Designing an antibody against an Acinetobacter SinR family protein

The target is a SinR family protein from Acinetobacter, or possibly one domain of it: MNFLIIYNTPHKQNLIEIDKLIQDFEIFQRINESSWIVHSENSATLIKNELSNRMGISDSILVFEITRKWAVANAIDLGDWLEHNQ

The starting antibody Fv, numbered sequentially along its heavy (H:) and light (L:) chains, is: VH: QVQLVQSGAEVKKPGSSVKVSCKASGGLFLSQHMGWVRQAPGQGLEWVGSVKAANGKTNYARKFQGRVTITADKSSNIAYMELTSLRFEDTAVYYCARIRFKRLPPPTRKRYKVKVVWGQGTTVTVSS VL: QSALTQPPSASGSPGQSVTISCTGTYNDIEDFDYVSWYQQHAGKVPKLMIFEVSRRPSGVPDRFSGSKSGNTASLTVSGLQAEDEADYYCSSIDIKTRQMVFGGGTKLTVL

Structure prediction before any mutation:
């Protein structure tokens, strides 16, 4: 399953640290500085729980399961990634 | 960076069991593929088996099938290897290894990057 | 299946170069992209010298180098020193099973 992860923080250093942690996923794709797609066999809740161990007090994490029905514009590399990692 | 710390040395009698632990710190535990490798005195390195931390799926070397159980505890970030019906030849240093696979985008010839991190080893001695 | 084959021994004189081979079988270890080399002195734990065929961890001297051709990986130790006398093991990953595979080891003697 693919999951969209969004991390909101007032502290840019926290984005850098969460990005490093997300790079530990076997299959991931960075969308922008604060959002990623990962492929995982785990639930959104378990993914959120593991990431939230490193959260700052003012931070928030959103994790959404993504369906196989997707569309992109001006993001051909992300579209190719989604096609390849179903 | 990921670090692996293993439990201390064990002395066991033949026919008993041993359970070695491996605590991972750093990285995402759920993304880890935790393997076990042993080395008997004067021998080479030998694969025992592995567990995928994300789903608990195991893969055991044929030699150990039926005697080994490898598990991962998500709540504590600890992997375990239990070996039962111990024999004198099971005397060895047992290493845990974290194996990280990162999928490279096509059309690369190399489909993965792979990194291995080792624990410090746990000596298991089987004697009467 | 996938024993990695190493010569049981190798030797060289101080200052020479020695190459140790590691040959895979027809089990497809993905063109040998994941070969690692370990050095083990008598009574010590193995030390990683080379990973991903040719990469050195920090602290490993550049006189240790790795390469591959086909199903054969090679470790080259140049400028041999007495402390290089050790056992050397290759390893790789069988991508299909995601298991580590090990060679039988090569005893390097410095003459």
């Amino acid at each position: 399953m693919n999951f969209l992860i969004i991390y909101n923080t007032p502290h840019k250093q926290n984005l850098i640290e969460i990005d490093k942690l997300i790079q530990d996923f076997e299959i991931f794709q960075r969308i922008n500085e604060s959002s990623w797609i990962v492929h995982s066999e785990n639930s959104a809740t378990l993914i959120k729980n593991e990431l939230s161990n490193r959260m700052g007090i003012s931070d928030s994490i959103l994790v959404f399961e993504i369906t196989r029905k997707w569309a992109v514009a001006n993001a051909i590399d992300l579209g190719d990634w989604l096609e390849h990692n179903q | 960076q990921v670090q692996l710390v293993q439990s201390g040395a064990e002395v066991k009698k033949p026919g008993s069991s041993v359970k070695v632990s491996c605590k991972a710190s750093g990285g995402l535990f759920l993304s880890q593929h935790m393997g076990w490798v042993r080395q008997a005195p004067g021998q080479g390195l030998e694969w025992v088996g592995s567990v995928k931390a994300a789903n608990g799926k195991t893969n055991y070397a044929r030699k150990f099938q039926g005697r080994v159980t490898i598990t991962a505890d998500k709540s504590s970030n600890i992997a375990y290897m239990e070996l039962t019906s111990l024999r004198f030849e099971d005397t060895a240093v047992y290493y845990c290894a974290r194996i990280r696979f990162k999928r490279l985008p096509p059309p690369t010839r190399k489909r993965y990057k792979v990194k291995v991190v080792w624990g410090q080893g746990t000596t298991v001695t089987v004697s009467s | 299946q996938s024993a990695l084959t190493q010569p049981p021994s190798a030797s060289g004189s101080p200052g020479q170069s020695v190459t140790i081979s590691c040959t895979g079988t027809y089990n497809d270890i993905e063109d040998f992209d994941y070969v690692s080399w370990y050095q083990q002195h008598a009574g010590k734990v193995p030390k990683l010298m080379i990973f991903e065929v040719s990469r050195r961890p920090s602290g490993v001297p550049d006189r240790f180098s790795g390469s591959k051709s086909g199903n054969t990986a090679s470790l080259t130790v140049s400028g041999l020193q007495a402390e290089d006398e050790a056992d050397y093991y290759c390893s790789s990953i069988d991508i299909k099973t995601r298991q580590m595979v090990f060679g039988g080891g090569t005893k390097l003697t410095v003459l």

Every structure and outcome here is a computed view of the interface, not a laboratory measurement.

Is the mutant with H:F101M, H:R103Y and H:Y112D predicted to bind the target more strongly than the starting design? No, it appears to bind more weakly. These edits in the third heavy-chain loop, CDR-H3, remove a positive charge and add a negative one. Neither design settles into a reliable pose, so no contacts can explain the drop. The starting design remains the running best.

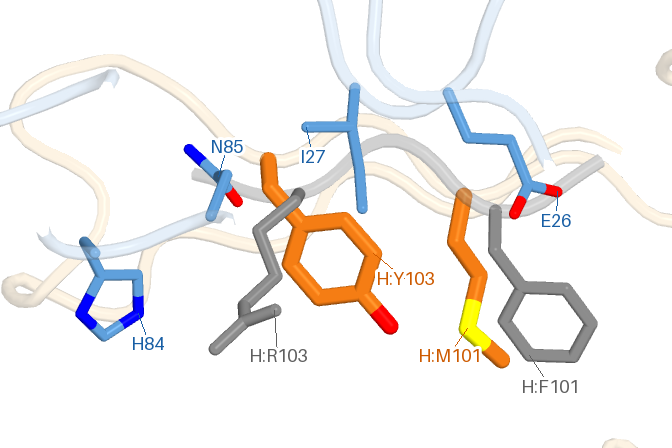
H:R103Y and H:F101M are shown with target Glu26, Ile27, His84 and Asn85, with old side chains gray, new ones orange and target residues blue. Each close-up shows one of several predicted models, with close polar atoms joined by dashes; the discussion ignores those that don't recur across predictions.

Is the mutant with H:A54D, H:F101Y and H:K102N a stronger or weaker predicted binder than the running best? Stronger, and it has a well-defined pose. H:Asn102 hydrogen bonds to the backbone of the target's Gln23 and Phe25, where a helix gives way to a loop, and H:Tyr101 rests against Glu26. A short amide suits such exposed backbone. In CDR-H2, H:Asp54 lies near the like-charged Glu41, a possible cost. This comparison cannot divide the credit, and all three edits carry forward.

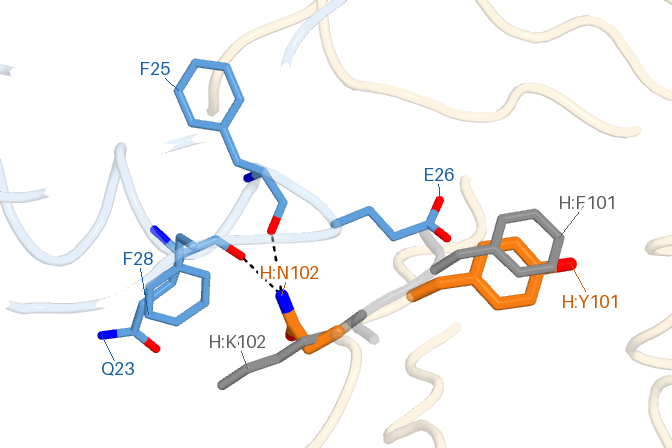
H:K102N and H:F101Y are shown with target Gln23, Phe25, Glu26 and Phe28.

Do H:G26L and L:R98Y make the antibody bind better? No, predicted binding is far worse. H:Gly26 in CDR-H1 only grazed the target's Arg54, while L:Arg98 in CDR-L3 formed a salt bridge with Glu26. Tyrosine cannot supply that charge, and leucine restricts a backbone that glycine left flexible. Either could explain why the mutant has no dependable pose, and both edits are dropped.

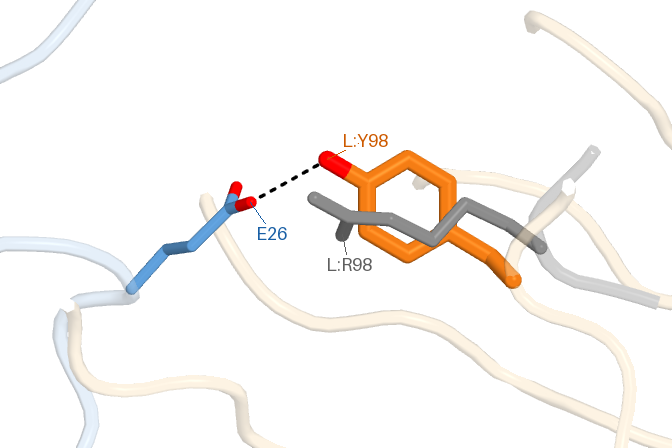
L:R98Y is shown with target Glu26.

How does H:N102K alone alter the interaction? The predicted interaction is greatly diminished. Restoring the original lysine removes the amide that bonded to the backbone of Gln23 and Phe25, and the pose becomes uncertain. Lysine is probably too long and flexible to take its place, even with acidic target residues nearby. This single edit shows that the running best depends on H:Asn102, which stays.

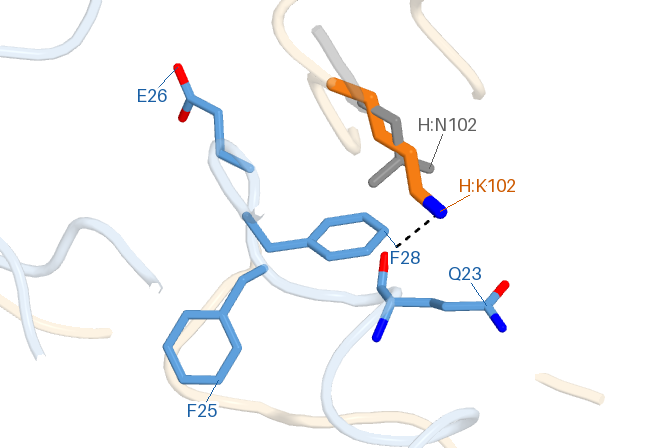
H:N102K is shown with target Gln23, Phe25, Glu26 and Phe28.

If H:S31T and H:N102K were the only differences from the running best, would binding remain the same? No, it is predicted to fall sharply. H:Ser31 in CDR-H1 hydrogen bonded to the backbone of Asp24 and lay against Phe25, but the mutant cannot be placed reliably. Since H:N102K does similar damage by itself, we learn only that threonine fails to rescue it. Neither edit is kept.

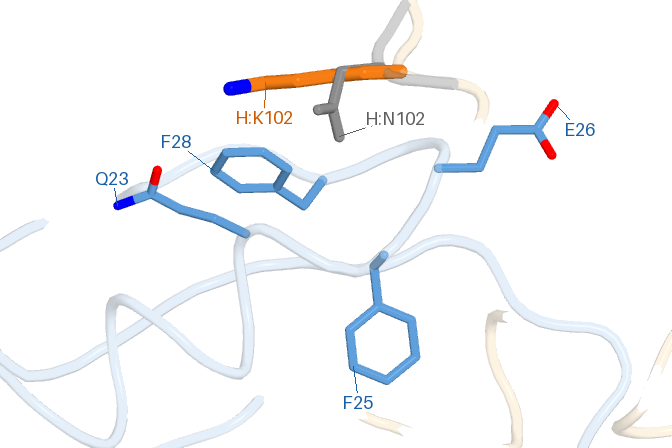
H:N102K is shown with target Gln23, Phe25, Glu26 and Phe28.

Is the mutant with H:D54Y, H:R100S and H:Y101N predicted to bind more strongly? No, it appears far weaker, with no convincing pose. Serine gives up the salt bridge and packing that H:Arg100 made with Asp24, and asparagine gives up the ring that lay against Glu26. Tyrosine at H:54 removes the like charge beside Glu41 but adds bulk. The CDR-H3 losses are plausible causes, though no edit is isolated, and the running best is unchanged.

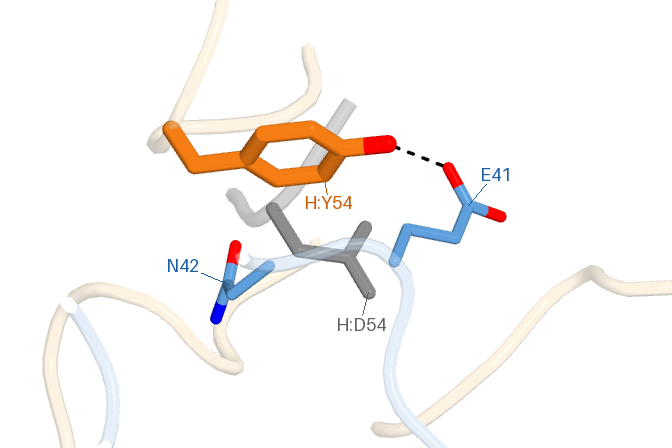
H:D54Y is shown with target Glu41 and Asn42.

Is the H:S31V mutant a stronger or weaker predicted binder than the running best? Stronger. Serine's hydrogen bond to the Asp24 backbone disappears, and valine fits against both Asp24 and Phe25. A small nonpolar side chain seems worth more here than the hydroxyl. Neighboring contacts shift too: H:Leu28 trades Leu21 for Asp24, H:Asp54 gains a hydrogen bond and packing with Asn42, and H:Asn55 and H:Lys74 lose hold of Glu41 and Asn42, respectively. H:Val31 carries forward.

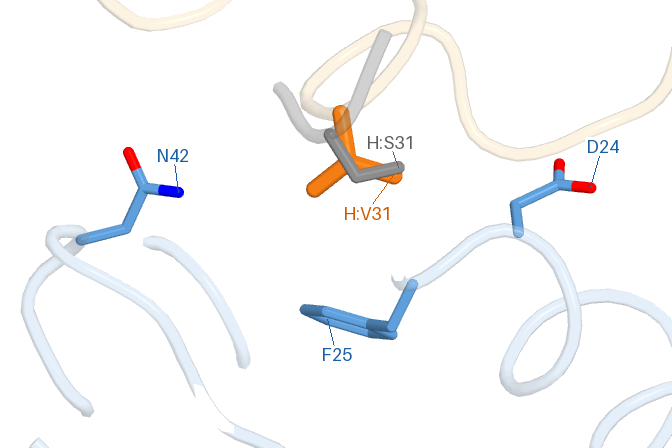
H:S31V is shown with target Asp24, Phe25 and Asn42.

Do H:L30I and H:P107G improve binding? Yes, predicted binding goes up. H:Leu30 in CDR-H1 already touched Asn42 and the helix residues Leu46 and Glu50. Isoleucine keeps these, reaches Ile47 and adds a hydrogen bond from its backbone to Asn42, so its branching may suit this partly hydrophobic patch. H:107 makes no lasting contact either way, though glycine could help by loosening CDR-H3. Elsewhere, H:His33 bonds to Glu26, H:Asn55 and H:Lys74 recover their contacts, and H:Asp54 lets go of Asn42. Both edits join the running best.

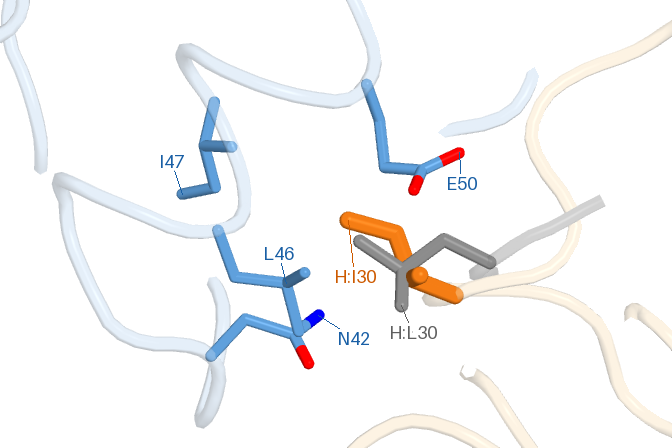
H:L30I is shown with target Asn42, Leu46, Ile47 and Glu50.

How do H:I30N, H:D54T and H:Y112N alter the interaction? The modelled interaction is greatly diminished, and the pose is no longer trustworthy. Asparagine puts a polar group where isoleucine met Leu46 and Ile47, which is likely unfavorable. The other edits replace H:Asp54, which leaned on Glu41, and H:Tyr112 in CDR-H3, which leaned on Glu26. The blame cannot be divided, and all three are discarded.

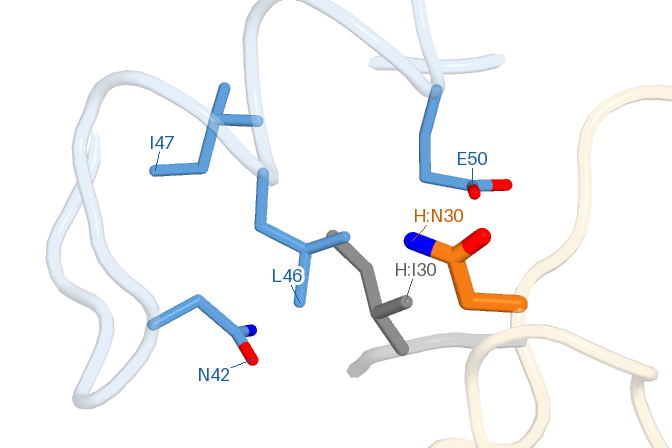
H:I30N is shown with target Asn42, Leu46, Ile47 and Glu50, with the mutant laid onto the earlier design's pose.

If H:V31G, H:Y112H and L:R98W were the only differences, would binding remain the same? No, it is expected to drop steeply. Glycine removes the side chain that covered Asp24 and Phe25. Around Glu26, histidine offers a smaller ring than H:Tyr112, and tryptophan cannot replace the salt bridge from L:Arg98. Any of these could contribute to the lack of a clear pose. The running best stands.

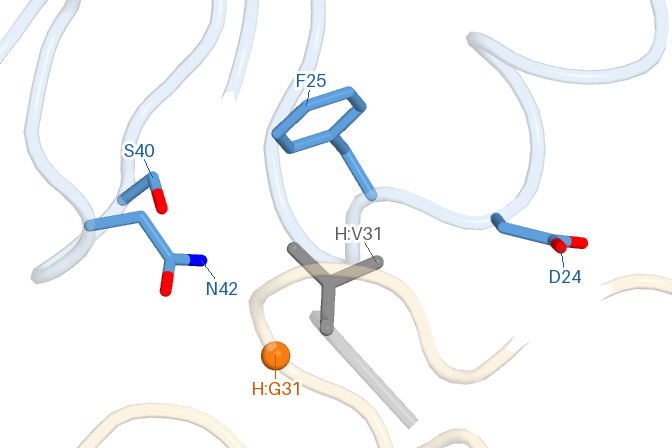
H:V31G is shown with target Asp24, Phe25, Ser40 and Asn42, with the mutant laid onto the earlier design's pose.

Is the H:R100K mutant predicted to bind more strongly? No, it appears comparable. Lysine lies against Asp24 and forms a salt bridge with it, just as arginine did. This position seems to want a long, positively charged side chain without needing arginine's particular shape. With nothing gained, H:Arg100 stays.

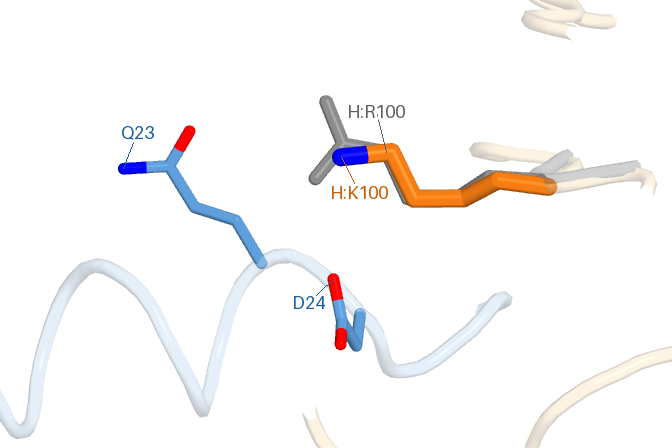
H:R100K is shown with target Gln23 and Asp24.

Is the mutant with H:Y101R and H:R103K a stronger or weaker predicted binder than the running best? Weaker. H:Arg101 replaces tyrosine's packing on Glu26 with a salt bridge. H:Lys103 keeps the backbone-to-backbone hydrogen bond with Glu26 and adds contacts with Ile27 and Asn85. However, H:His33 and H:Tyr112 lose Glu26, and H:Asn55 loses Glu41. The new salt bridge may disturb a group of partners that already served Glu26 well, although the edits are not tested separately. Neither is kept.

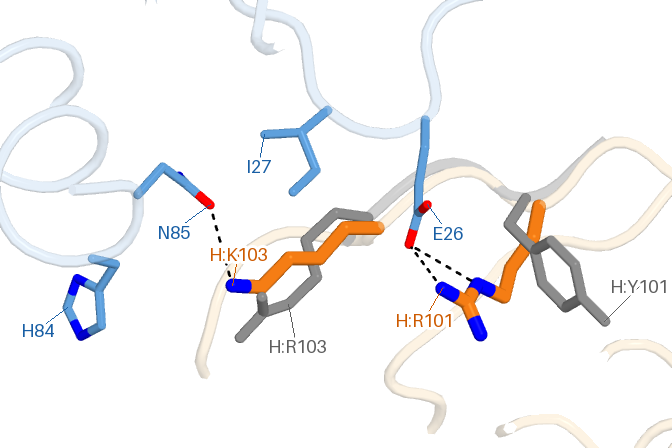
H:R103K and H:Y101R are shown with target Glu26, Ile27, His84 and Asn85.

Do H:Q32F, H:K52S and L:I93V make the antibody bind better? Yes, predicted binding rises. In CDR-H1, H:Gln32 only brushed Asp24, whereas phenylalanine sits against it. Serine at H:52 gives up lysine's faint contact with Glu26, and L:93 has no steady target contact before or after. Nearby, H:Asp54 now nestles against Ser40 and hydrogen bonds to it and to the backbone of Glu41, perhaps because the smaller serine lets CDR-H2 settle. No single edit can claim the gain, and all three carry forward.

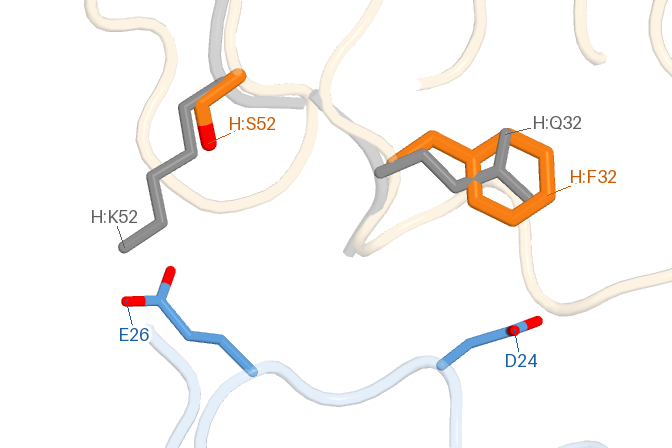
H:Q32F and H:K52S are shown with target Asp24 and Glu26.

How do H:L28G, H:I30L and H:R103Y alter the interaction? The predicted interaction is much diminished, and no firm pose remains. Glycine strips away the H:Leu28 side chain, which spanned Asp24, Phe25, Glu50 and Leu51. Tyrosine replaces H:Arg103, which bonded to the Glu26 backbone, lay along Ile27 and hydrogen bonded to His84 and Asn85. Leucine at H:30 was compatible with a clear pose earlier, so the other two edits are the likelier causes. All three are dropped.

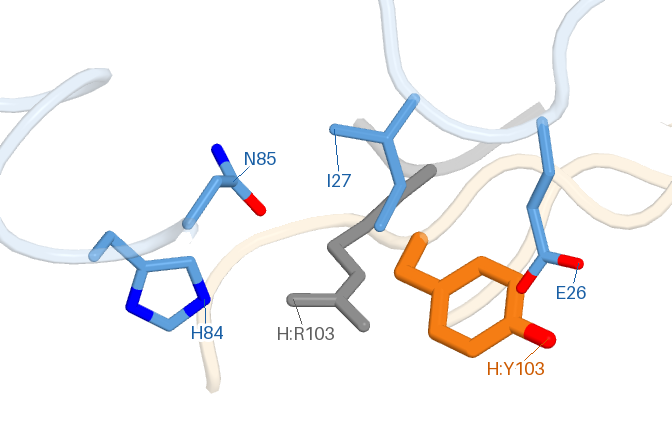
H:R103Y is shown with target Glu26, Ile27, His84 and Asn85, with the mutant laid onto the earlier design's pose.

If H:F32Y, H:D54P and H:Y101W were the only differences, would binding remain the same? No, it is predicted to decrease. H:Tyr32 only skims Asp24, where phenylalanine fitted closely. Proline cannot reproduce the hydrogen bonds from H:Asp54 to Ser40, Asn42 and the backbone of Glu41 and Asn42, and it scarcely reaches that loop. H:Trp101 still rests on Glu26, which points to the other two edits. New contacts from H:Leu28 to Leu21 and from H:Asn55 to Glu41 evidently do not compensate, and the running best stays.

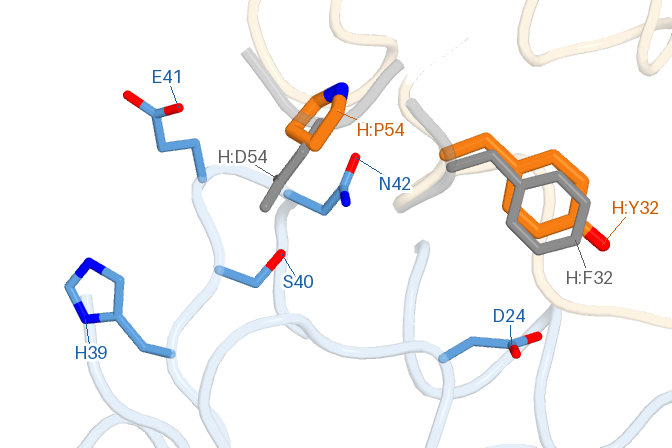
H:D54P and H:F32Y are shown with target Asp24, His39, Ser40, Glu41 and Asn42.

The best design overall carries H:L30I, H:S31V, H:Q32F, H:K52S, H:A54D, H:F101Y, H:K102N, H:P107G and L:I93V. It has a confidently modelled interface and is predicted to bind far better than the start: VH: QVQLVQSGAEVKKPGSSVKVSCKASGGLFIVFHMGWVRQAPGQGLEWVGSVSADNGKTNYARKFQGRVTITADKSSNIAYMELTSLRFEDTAVYYCARIRYNRLPPGTRKRYKVKVVWGQGTTVTVSS VL: QSALTQPPSASGSPGQSVTISCTGTYNDIEDFDYVSWYQQHAGKVPKLMIFEVSRRPSGVPDRFSGSKSGNTASLTVSGLQAEDEADYYCSSVDIKTRQMVFGGGTKLTVL

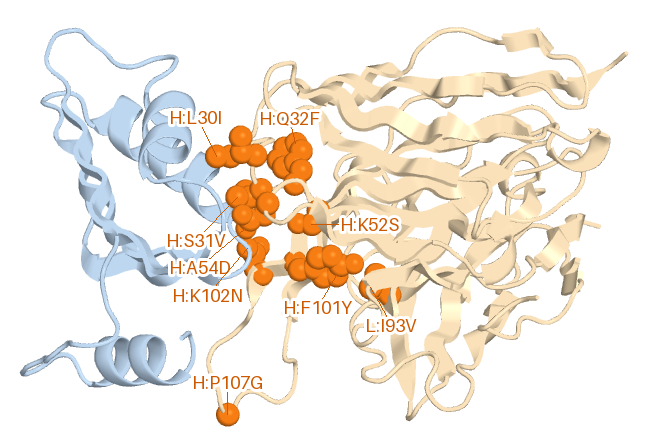
The whole final complex is shown with the target pale blue, the binder pale orange and side chains that differ from the start as orange spheres.

The predictions favor a binder that surrounds the target's stretch from Gln23 to Glu26. Single edits give the clearest guidance: asparagine at H:102 to meet the exposed backbone, valine at H:31 against Asp24 and Phe25, and either arginine or lysine at H:100 to pair with Asp24. The model also pairs H:Arg98 with Asp24 and L:Arg98 with Glu26, which is further held by H:His33, H:Tyr101, H:Tyr112 and the backbone of H:Arg103.

With less certainty, because these edits came in groups, the predictions favor nonpolar side chains along CDR-H1: H:Leu28 and H:Ile30 against the helix bearing Leu46, Ile47, Glu50 and Leu51, and H:Phe32 against Asp24. They also favor aspartate at H:54 to hydrogen bond with Ser40 through Asn42, despite the nearby negative charge. They argue most clearly against lysine at H:102. More tentatively, they argue against shrinking the nonpolar CDR-H1 contacts or making them polar, removing the positive charges at H:100, H:103 or L:98, and trading the ring at H:101 for another salt bridge.